User: What chemical problem does ferredoxin:thioredoxin reductase from Myxococcota pose for a nanobody?

Expert: The site mixes aromatic and aliphatic side chains with charged ones, across helices and loops. A binder has to cover the oily surfaces while leaving nearby charges either paired or exposed to water. Everything described here, structures and outcomes alike, is computed rather than measured, and real binding may differ.

User: Here are the sequences, each numbered sequentially, without an antibody numbering scheme.

Target: MASEVAKAKVRKFVETYAAKGPYGLYPEAPVVESVIDGLAENLEAHGKLYCPCVPIEDALARGRELVCPCTPHHDDIARQGHCDCSLFAAKDFVVLRRPVVKDGGNGGP

Starting nanobody: QVQLQESGGGLVQPGGSLRLSCAASGSIEDFNLIGWYRQPPGKQREWVATIYSGGRTNYADSVKGRFAISRDNAKNTVYLQMNDLKPEDTAVYYCNALSLYTDSWGQGTQVTVSS

Co-folded model of the target and the binder:
């Protein structure tokens, strides 16, 4: 379990990185916080921001490619609006959800 | 602590070119992004260009097609090639480098574009 100091450091970096470029954070705060927690755990355990969404052995073997921000994140954001870990997103990205029907119709989940 | 030092500024006529350099005191491969910013006289600092660790670049609309950011990892230096310069490009130019551990700024170099 990562320390609050490590989590705060990772959060500041992630927020600053998003602010200095064409991206923003993924629009679901609990998702972003979960990724930050995993990054902080990997930082403390392994010394770098290894991607928390793959097995650590794979991230260690691929090295820099899977150190956050990972090499594919630019292309992933261009393709789907957000990176695979759902940490960074295009500034206009919105999470697609089933709409609530305004006219009183019964919508499903 | 990585130190950044800009150079290459000067006085140039409209339509001219300059190449700015940002020399780092250590490896630039450790930074997630390195960017150029500028502060025109009496205005707030504004973003100009970014180069990411993988080589991808982005530019402000006002400089797109005229400016090119590049890096030389062996020399720990980032460049801004500025072509077709205009009076509105007059500013102090700063480089910035961001990593998990640091958000470093240089001291700036003056670019003046004057007819």
């Amino acid at each position: 379990m990562a320390s609050e100091v490590a989590k705060a450091k990772v959060r500041k970096f992630v927020e600053t990185y998003a602010a200095k470029g064409p991206y923003g954070l993924y629009p679901e705060a609990p998702v972003v916080e979960s990724v930050i927690d995993g990054l902080a755990e990997n930082l403390e355990a392994h010394g770098k921001l290894y991607c928390p969404c793959v097995p650590i052995e794979d991230a260690l073997a691929r090295g820099r490619e899977l150190v956050c921000p990972c090499t594919p994140h630019h292309d992933d954001i261009a393709r789907q609006g957000h990176c695979d870990c759902s940490l960074f997103a295009a500034k206009d990205f919105v999470v697609l959800r089933r709409p609530v029907v305004k006219d009183g119709g019964n919508g499903g989940p | 602590q990585v130190q950044l030092q800009e150079s290459g500024g000067g006085l140039v006529q409209p339509g001219g070119s300059l190449r700015l350099s940002c020399a780092a005191s250590g490896s630039i491969e450790d930074f997630n992004l390195i960017g150029w910013y500028r502060q025109p006289p009496g205005k707030q600092r504004e973003w100009v260009a970014t180069i990411y660790s993988g080589g991808r670049t982005n530019y402000a609309d006002s400089v797109k097609g005229r400016f090119a950011i590049s890096r030389d990892n062996a020399k720990n230096t980032v460049y801004l090639q500025m072509n077709d310069l205009k009076p509105e490009d007059t500013a102090v130019y700063y480089c910035n480098a961001l990593s998990l551990y640091t958000d470093s700024w240089g001291q700036g170099t003056q670019v003046t574009v004057s007819s």

Each trial is compared with the template, the best design so far. Does L to H at position 33 with D to N at position 103 impair binding?

Expert: Yes, predicted binding is badly impaired, and no reliable pose emerges. In the template, L33 in CDR1 lies against the target's Y17 and K20, while D103 in CDR3 forms a salt bridge with that lysine. Histidine is more polar than leucine and asparagine is uncharged, so either could weaken the hold on K20.

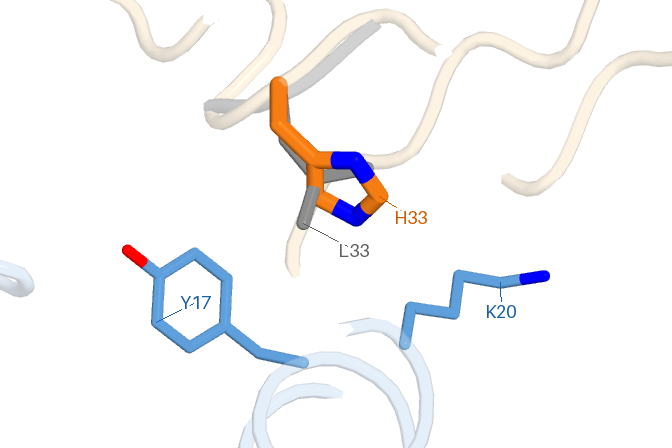
L to H at position 33 near Y17 and K20, overlaid on the template's pose, with the old side chain gray, the new one orange and target residues blue. Dashes in these pictures mark polar contacts in a single prediction; some don't hold up in repeat predictions, and the text doesn't count them.

User: Before I order Y to R at position 52 with L to N at position 100, do they hurt binding?

Expert: Yes, predicted binding suffers greatly, with no dependable placement. Y52 in CDR2 normally rests on the target's Y17 and H74, and L100 in CDR3 on K9, F13, L43 and L49. Asparagine probably suits that largely hydrophobic patch poorly, though losing the tyrosine ring may also matter.

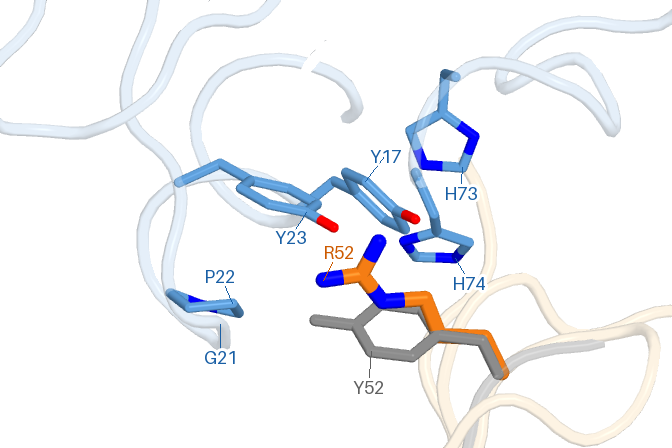
Y to R at position 52, overlaid on the template's pose near the target's Y17 and H74.

User: Does N to Q at position 32 with L to N at position 33 improve affinity?

Expert: No, predicted affinity drops. In CDR1, position 32 keeps the target's F13 but trades Y17 for P69, and position 33 keeps Y17 but loses K20. The binder's L98 also loses K20. New contacts from binder W47 to target P22 and binder N58 to target Y23 apparently cannot compensate.

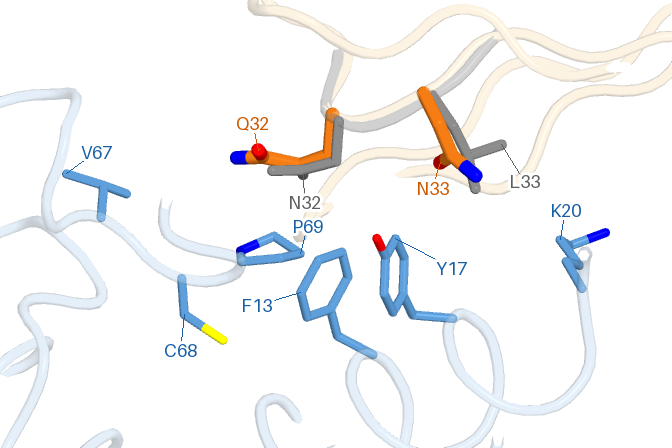
N to Q at position 32 and L to N at position 33, with the target's F13, Y17, K20 and P69.

User: Is binding impaired by N to R at position 32 with L to M at position 33?

Expert: Yes, severely in the prediction, which leaves the pose uncertain. The template's N32 sits against the target's F13 and Y17. Methionine keeps position 33 hydrophobic, so the long, charged arginine is the likelier misfit, but this pair cannot settle that.

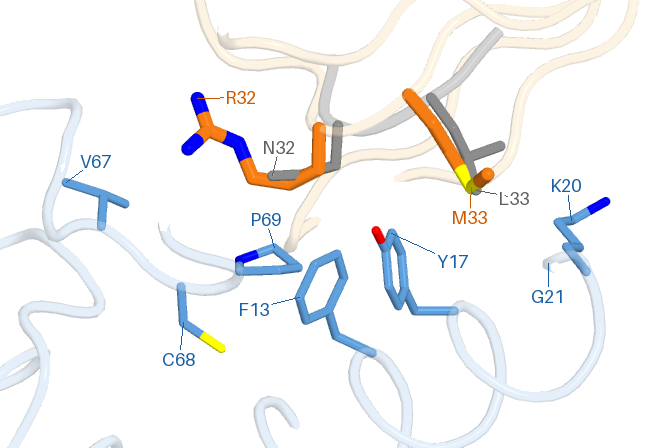
N to R at position 32 and L to M at position 33, with the target's F13, Y17 and K20.

User: Would L to Y at position 33 with Y to F at position 52 hurt?

Expert: Yes, binding is expected to suffer heavily, and no convincing complex forms. Both original residues touch the target's Y17. Tyrosine may crowd the space that leucine fills, while phenylalanine removes a hydroxyl at position 52.

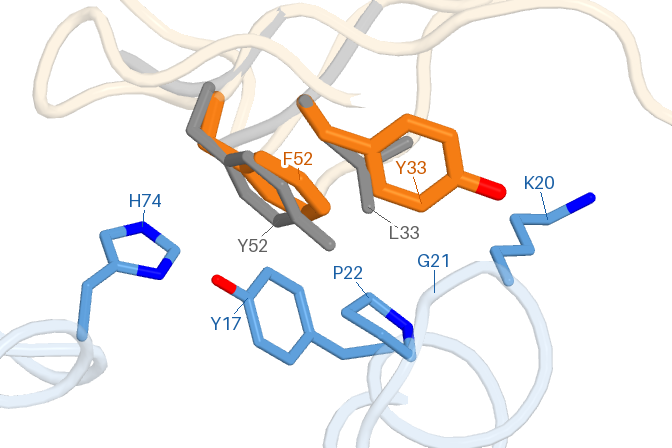
L to Y at position 33 and Y to F at position 52, overlaid on the template's pose near the target's Y17, K20 and H74.

User: Does affinity rise with Y to V at position 52 and L to W at position 100?

Expert: No, computed affinity falls. The smaller V52 keeps the target's H74 but exchanges Y17 for P22. W100 retains all of leucine's partners and adds V10. Elsewhere, binder D30 pairs with target R64 and binder L33 reaches G21, but binder L98 leaves K20. The added contacts may not repay those lost at Y17 and K20.

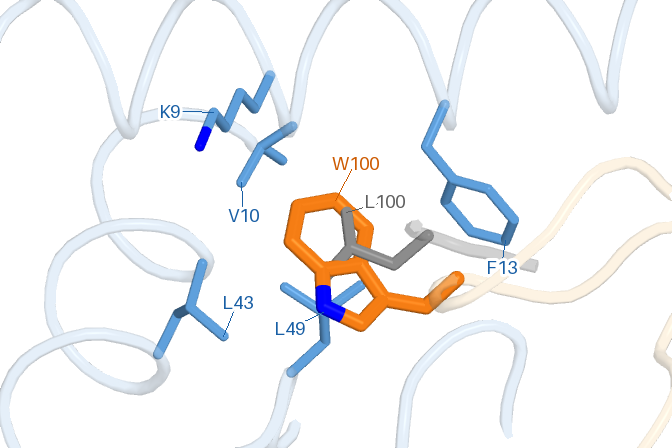
L to W at position 100 among the target's K9, V10, F13, L43 and L49.

User: Does N to I at position 32 with L to M at position 33 weaken binding?

Expert: Yes, predicted binding is weaker. I32 keeps the target's F13 and Y17 and adds P69, and M33 keeps Y17 and K20. Those contacts do not explain the decline, though the binder's L98 again loses K20. With the same methionine, arginine at position 32 fares far worse against the template, suggesting that it fits less well than isoleucine.

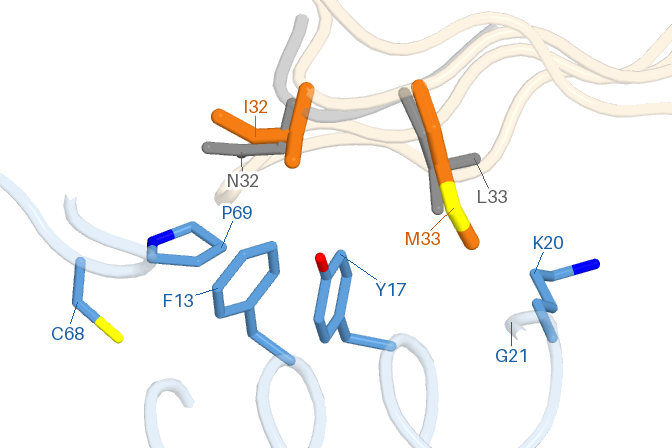
N to I at position 32 and L to M at position 33, with the target's F13, Y17, K20 and P69.

User: Before I order Y to R at position 52 with S to N at position 99, is there a cost?

Expert: Yes, predicted binding suffers. R52 hydrogen-bonds to the target's Y17 and leans on Y23, but gives up tyrosine's packing against Y17 and H74. Position 99 in CDR3 only grazes F13 either way, and binder W47 gains target P22. A flat ring may suit position 52 better than a flexible cation.

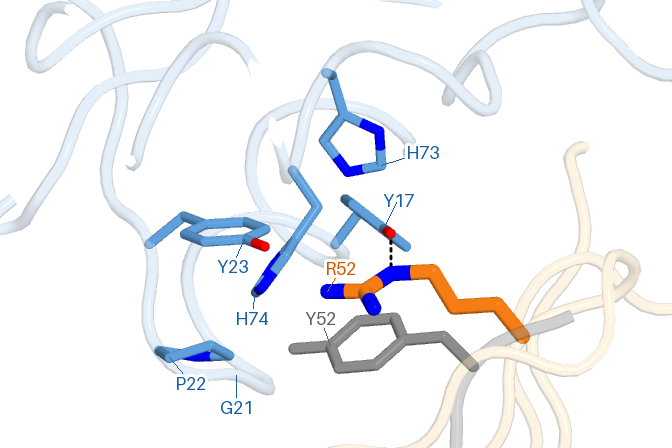
Y to R at position 52, with the target's Y17, Y23 and H74.

User: Does L to Y at position 98 with S to T at position 99 improve affinity?

Expert: No, predicted affinity drops sharply, without a trustworthy pose. L98 in CDR3 nestles among the target's F13, T16, Y17 and K20, where tyrosine may be too bulky. Position 99 is more peripheral, although threonine could alter the loop's shape.

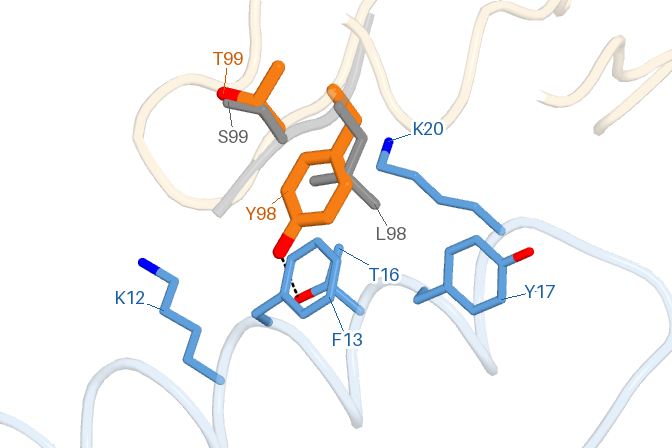
L to Y at position 98 and S to T at position 99, with the target's F13, T16, Y17 and K20.

User: Does N to S at position 58 with D to R at position 103 impair binding?

Expert: Yes, modelled binding is greatly impaired, with no settled pose. Serine shortens a CDR2 side chain that touches the target's P22. Arginine replaces the acidic partner of the target's K20 with a positive charge, plausibly turning attraction into repulsion.

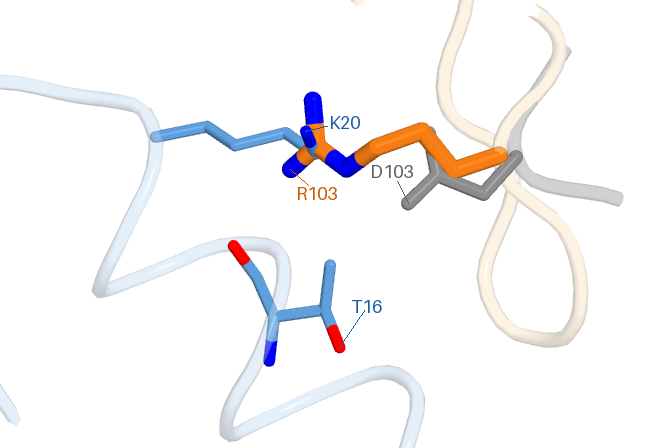
D to R at position 103, overlaid on the template's pose near the target's T16 and K20.

User: Would N to M at position 32 with L to H at position 98 do harm?

Expert: Yes, predicted binding suffers badly, and the nanobody cannot be placed reliably. Both original residues cover the target's F13 and Y17. Histidine's polar ring may be a poor substitute for leucine there, though the longer methionine could contribute.

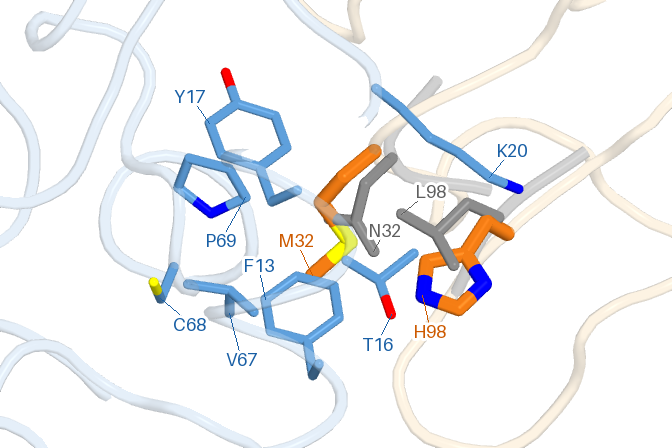
N to M at position 32 and L to H at position 98, with the target's F13, T16, Y17 and K20.

User: Is affinity higher with Y to F at position 52 and D to Y at position 103?

Expert: No, expected affinity is far lower, and the pose is unresolved. Phenylalanine keeps a ring for the target's Y17 and H74, but tyrosine cannot form a salt bridge with K20. Every trial removing D103 shares this outcome, which suggests its charge matters, though each includes another mutation.

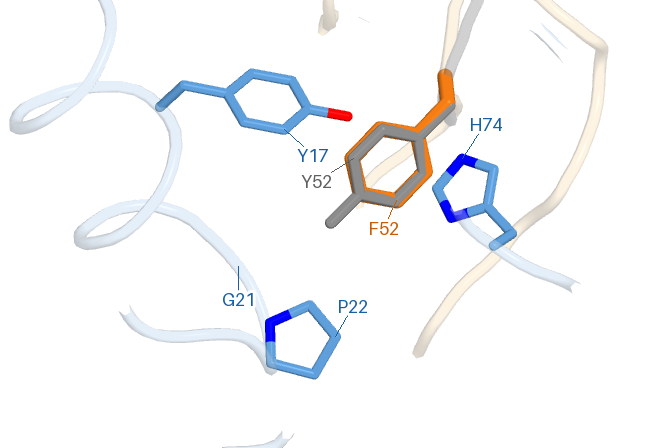
Y to F at position 52, overlaid on the template's pose near the target's Y17 and H74.

User: Does N to D at position 32 with S to R at position 53 impair binding?

Expert: No, predicted binding improves, and this becomes the template. D32, similar in shape to asparagine, keeps the target's F13 and Y17, adds P69 and forms a salt bridge with R64. In CDR2, S53 has no stable partner, whereas R53 lies against R64 and hydrogen-bonds to the backbone of P69. The neighbouring arginines carry like charges, which the aspartate may offset. Neither mutation can take sole credit.

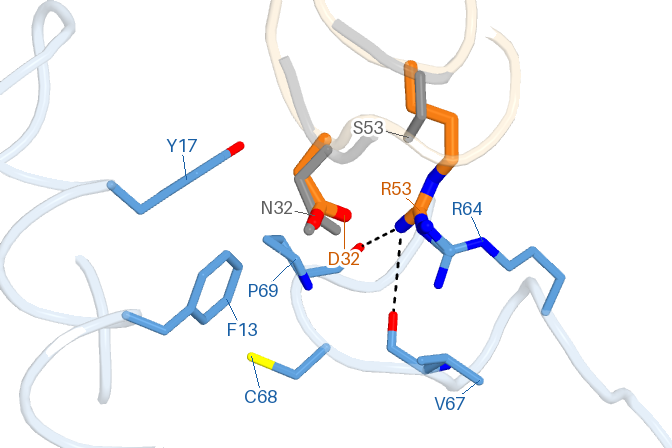
N to D at position 32 and S to R at position 53, with the target's F13, Y17, R64 and P69.

User: Before I order S to N at position 99 with Y to E at position 101, do they hurt?

Expert: No, they are predicted to help, and both join the template. In CDR3, Y101 simply rests against the target's K9, whereas E101 forms a salt bridge with it. N99, like serine, only brushes F13. Binder W47 gains target G21, while binder R53 loses its hydrogen bond to P69. The new charge pair is a plausible cause, though it is not isolated.

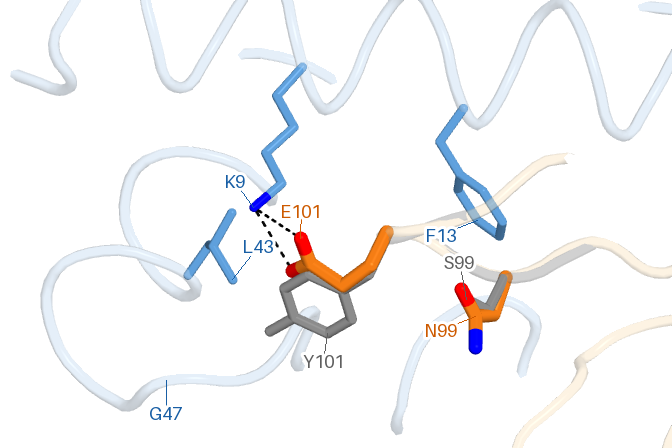
Y to E at position 101 and S to N at position 99, with the target's K9 and F13.

User: Does R to G at position 53 with N to S at position 99 improve affinity?

Expert: No, predicted affinity drops. Glycine removes the like charge beside the target's R64, but also the packing against it, and position 99 still skims F13. The binder's E29 gains a backbone hydrogen bond to R64, while its T50 loses one to the backbone of K20. Arginine's packing may outweigh its repulsion, though the serine and glycine's flexibility could also matter.

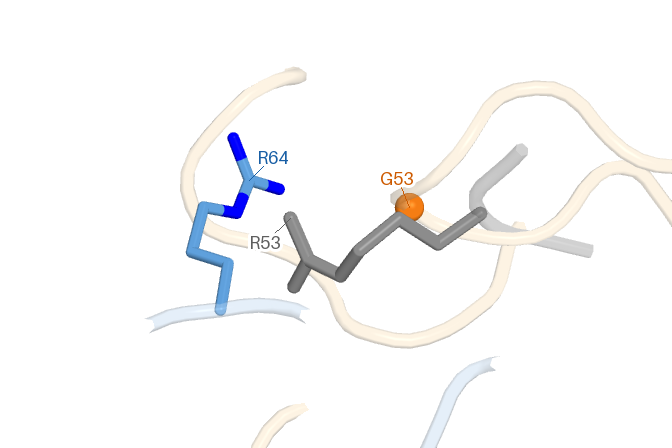
R to G at position 53, beside the target's R64.

User: Is binding impaired by R to K at position 53 with L to D at position 98?

Expert: Yes, predicted binding is severely impaired, with no credible pose. Lysine keeps the charge near the target's R64 but lacks arginine's flat end. Aspartate puts a charge where leucine covers F13 and Y17, and shielding it from water is probably costly, even with K20 nearby.

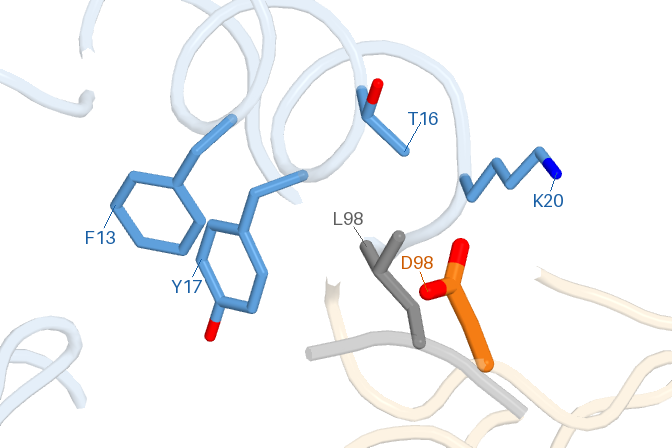
L to D at position 98, with the target's F13, T16, Y17 and K20.

User: Which design is best overall?

Expert: The template carrying N to D at position 32, S to R at position 53, S to N at position 99 and Y to E at position 101. It is predicted to be far better than the start, with moderate confidence in its interface.

Its sequence is: QVQLQESGGGLVQPGGSLRLSCAASGSIEDFDLIGWYRQPPGKQREWVATIYRGGRTNYADSVKGRFAISRDNAKNTVYLQMNDLKPEDTAVYYCNALNLETDSWGQGTQVTVSS

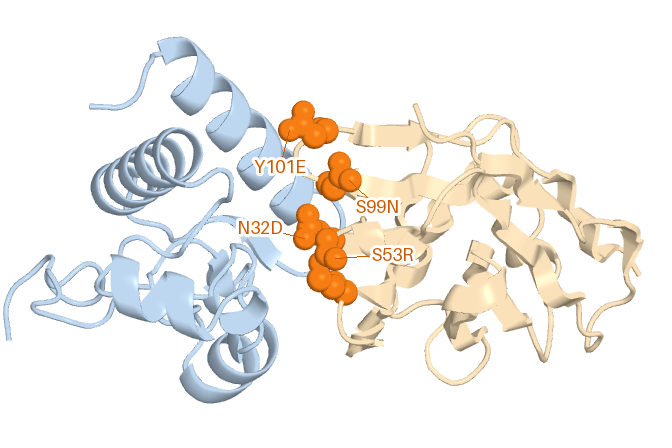
The whole final complex, with the target pale blue, the binder pale orange and side chains that differ from the start as orange spheres.

User: What does this target want from a binder?

Expert: The predictions favor leucines at binder positions 33, 98 and 100 and tyrosine at 52, covering the surface around the target's F13, Y17, L43, L49 and H74. The target's K20 is held by binder T50, N96 and D103, and its P22 by W47 and N58.

Around that core, they favor complementary charges: binder D103 with target K20, E101 with K9, and R56 with D75. They also favor D32 together with R53 near the target's P69 and R64, although the salt bridge from D32 is not evident in the final complex.

They argue against polar or bulkier replacements for the three leucines, replacing Y52, and removing the charge at 103. Since all mutations come in pairs, these preferences for individual positions remain inferences.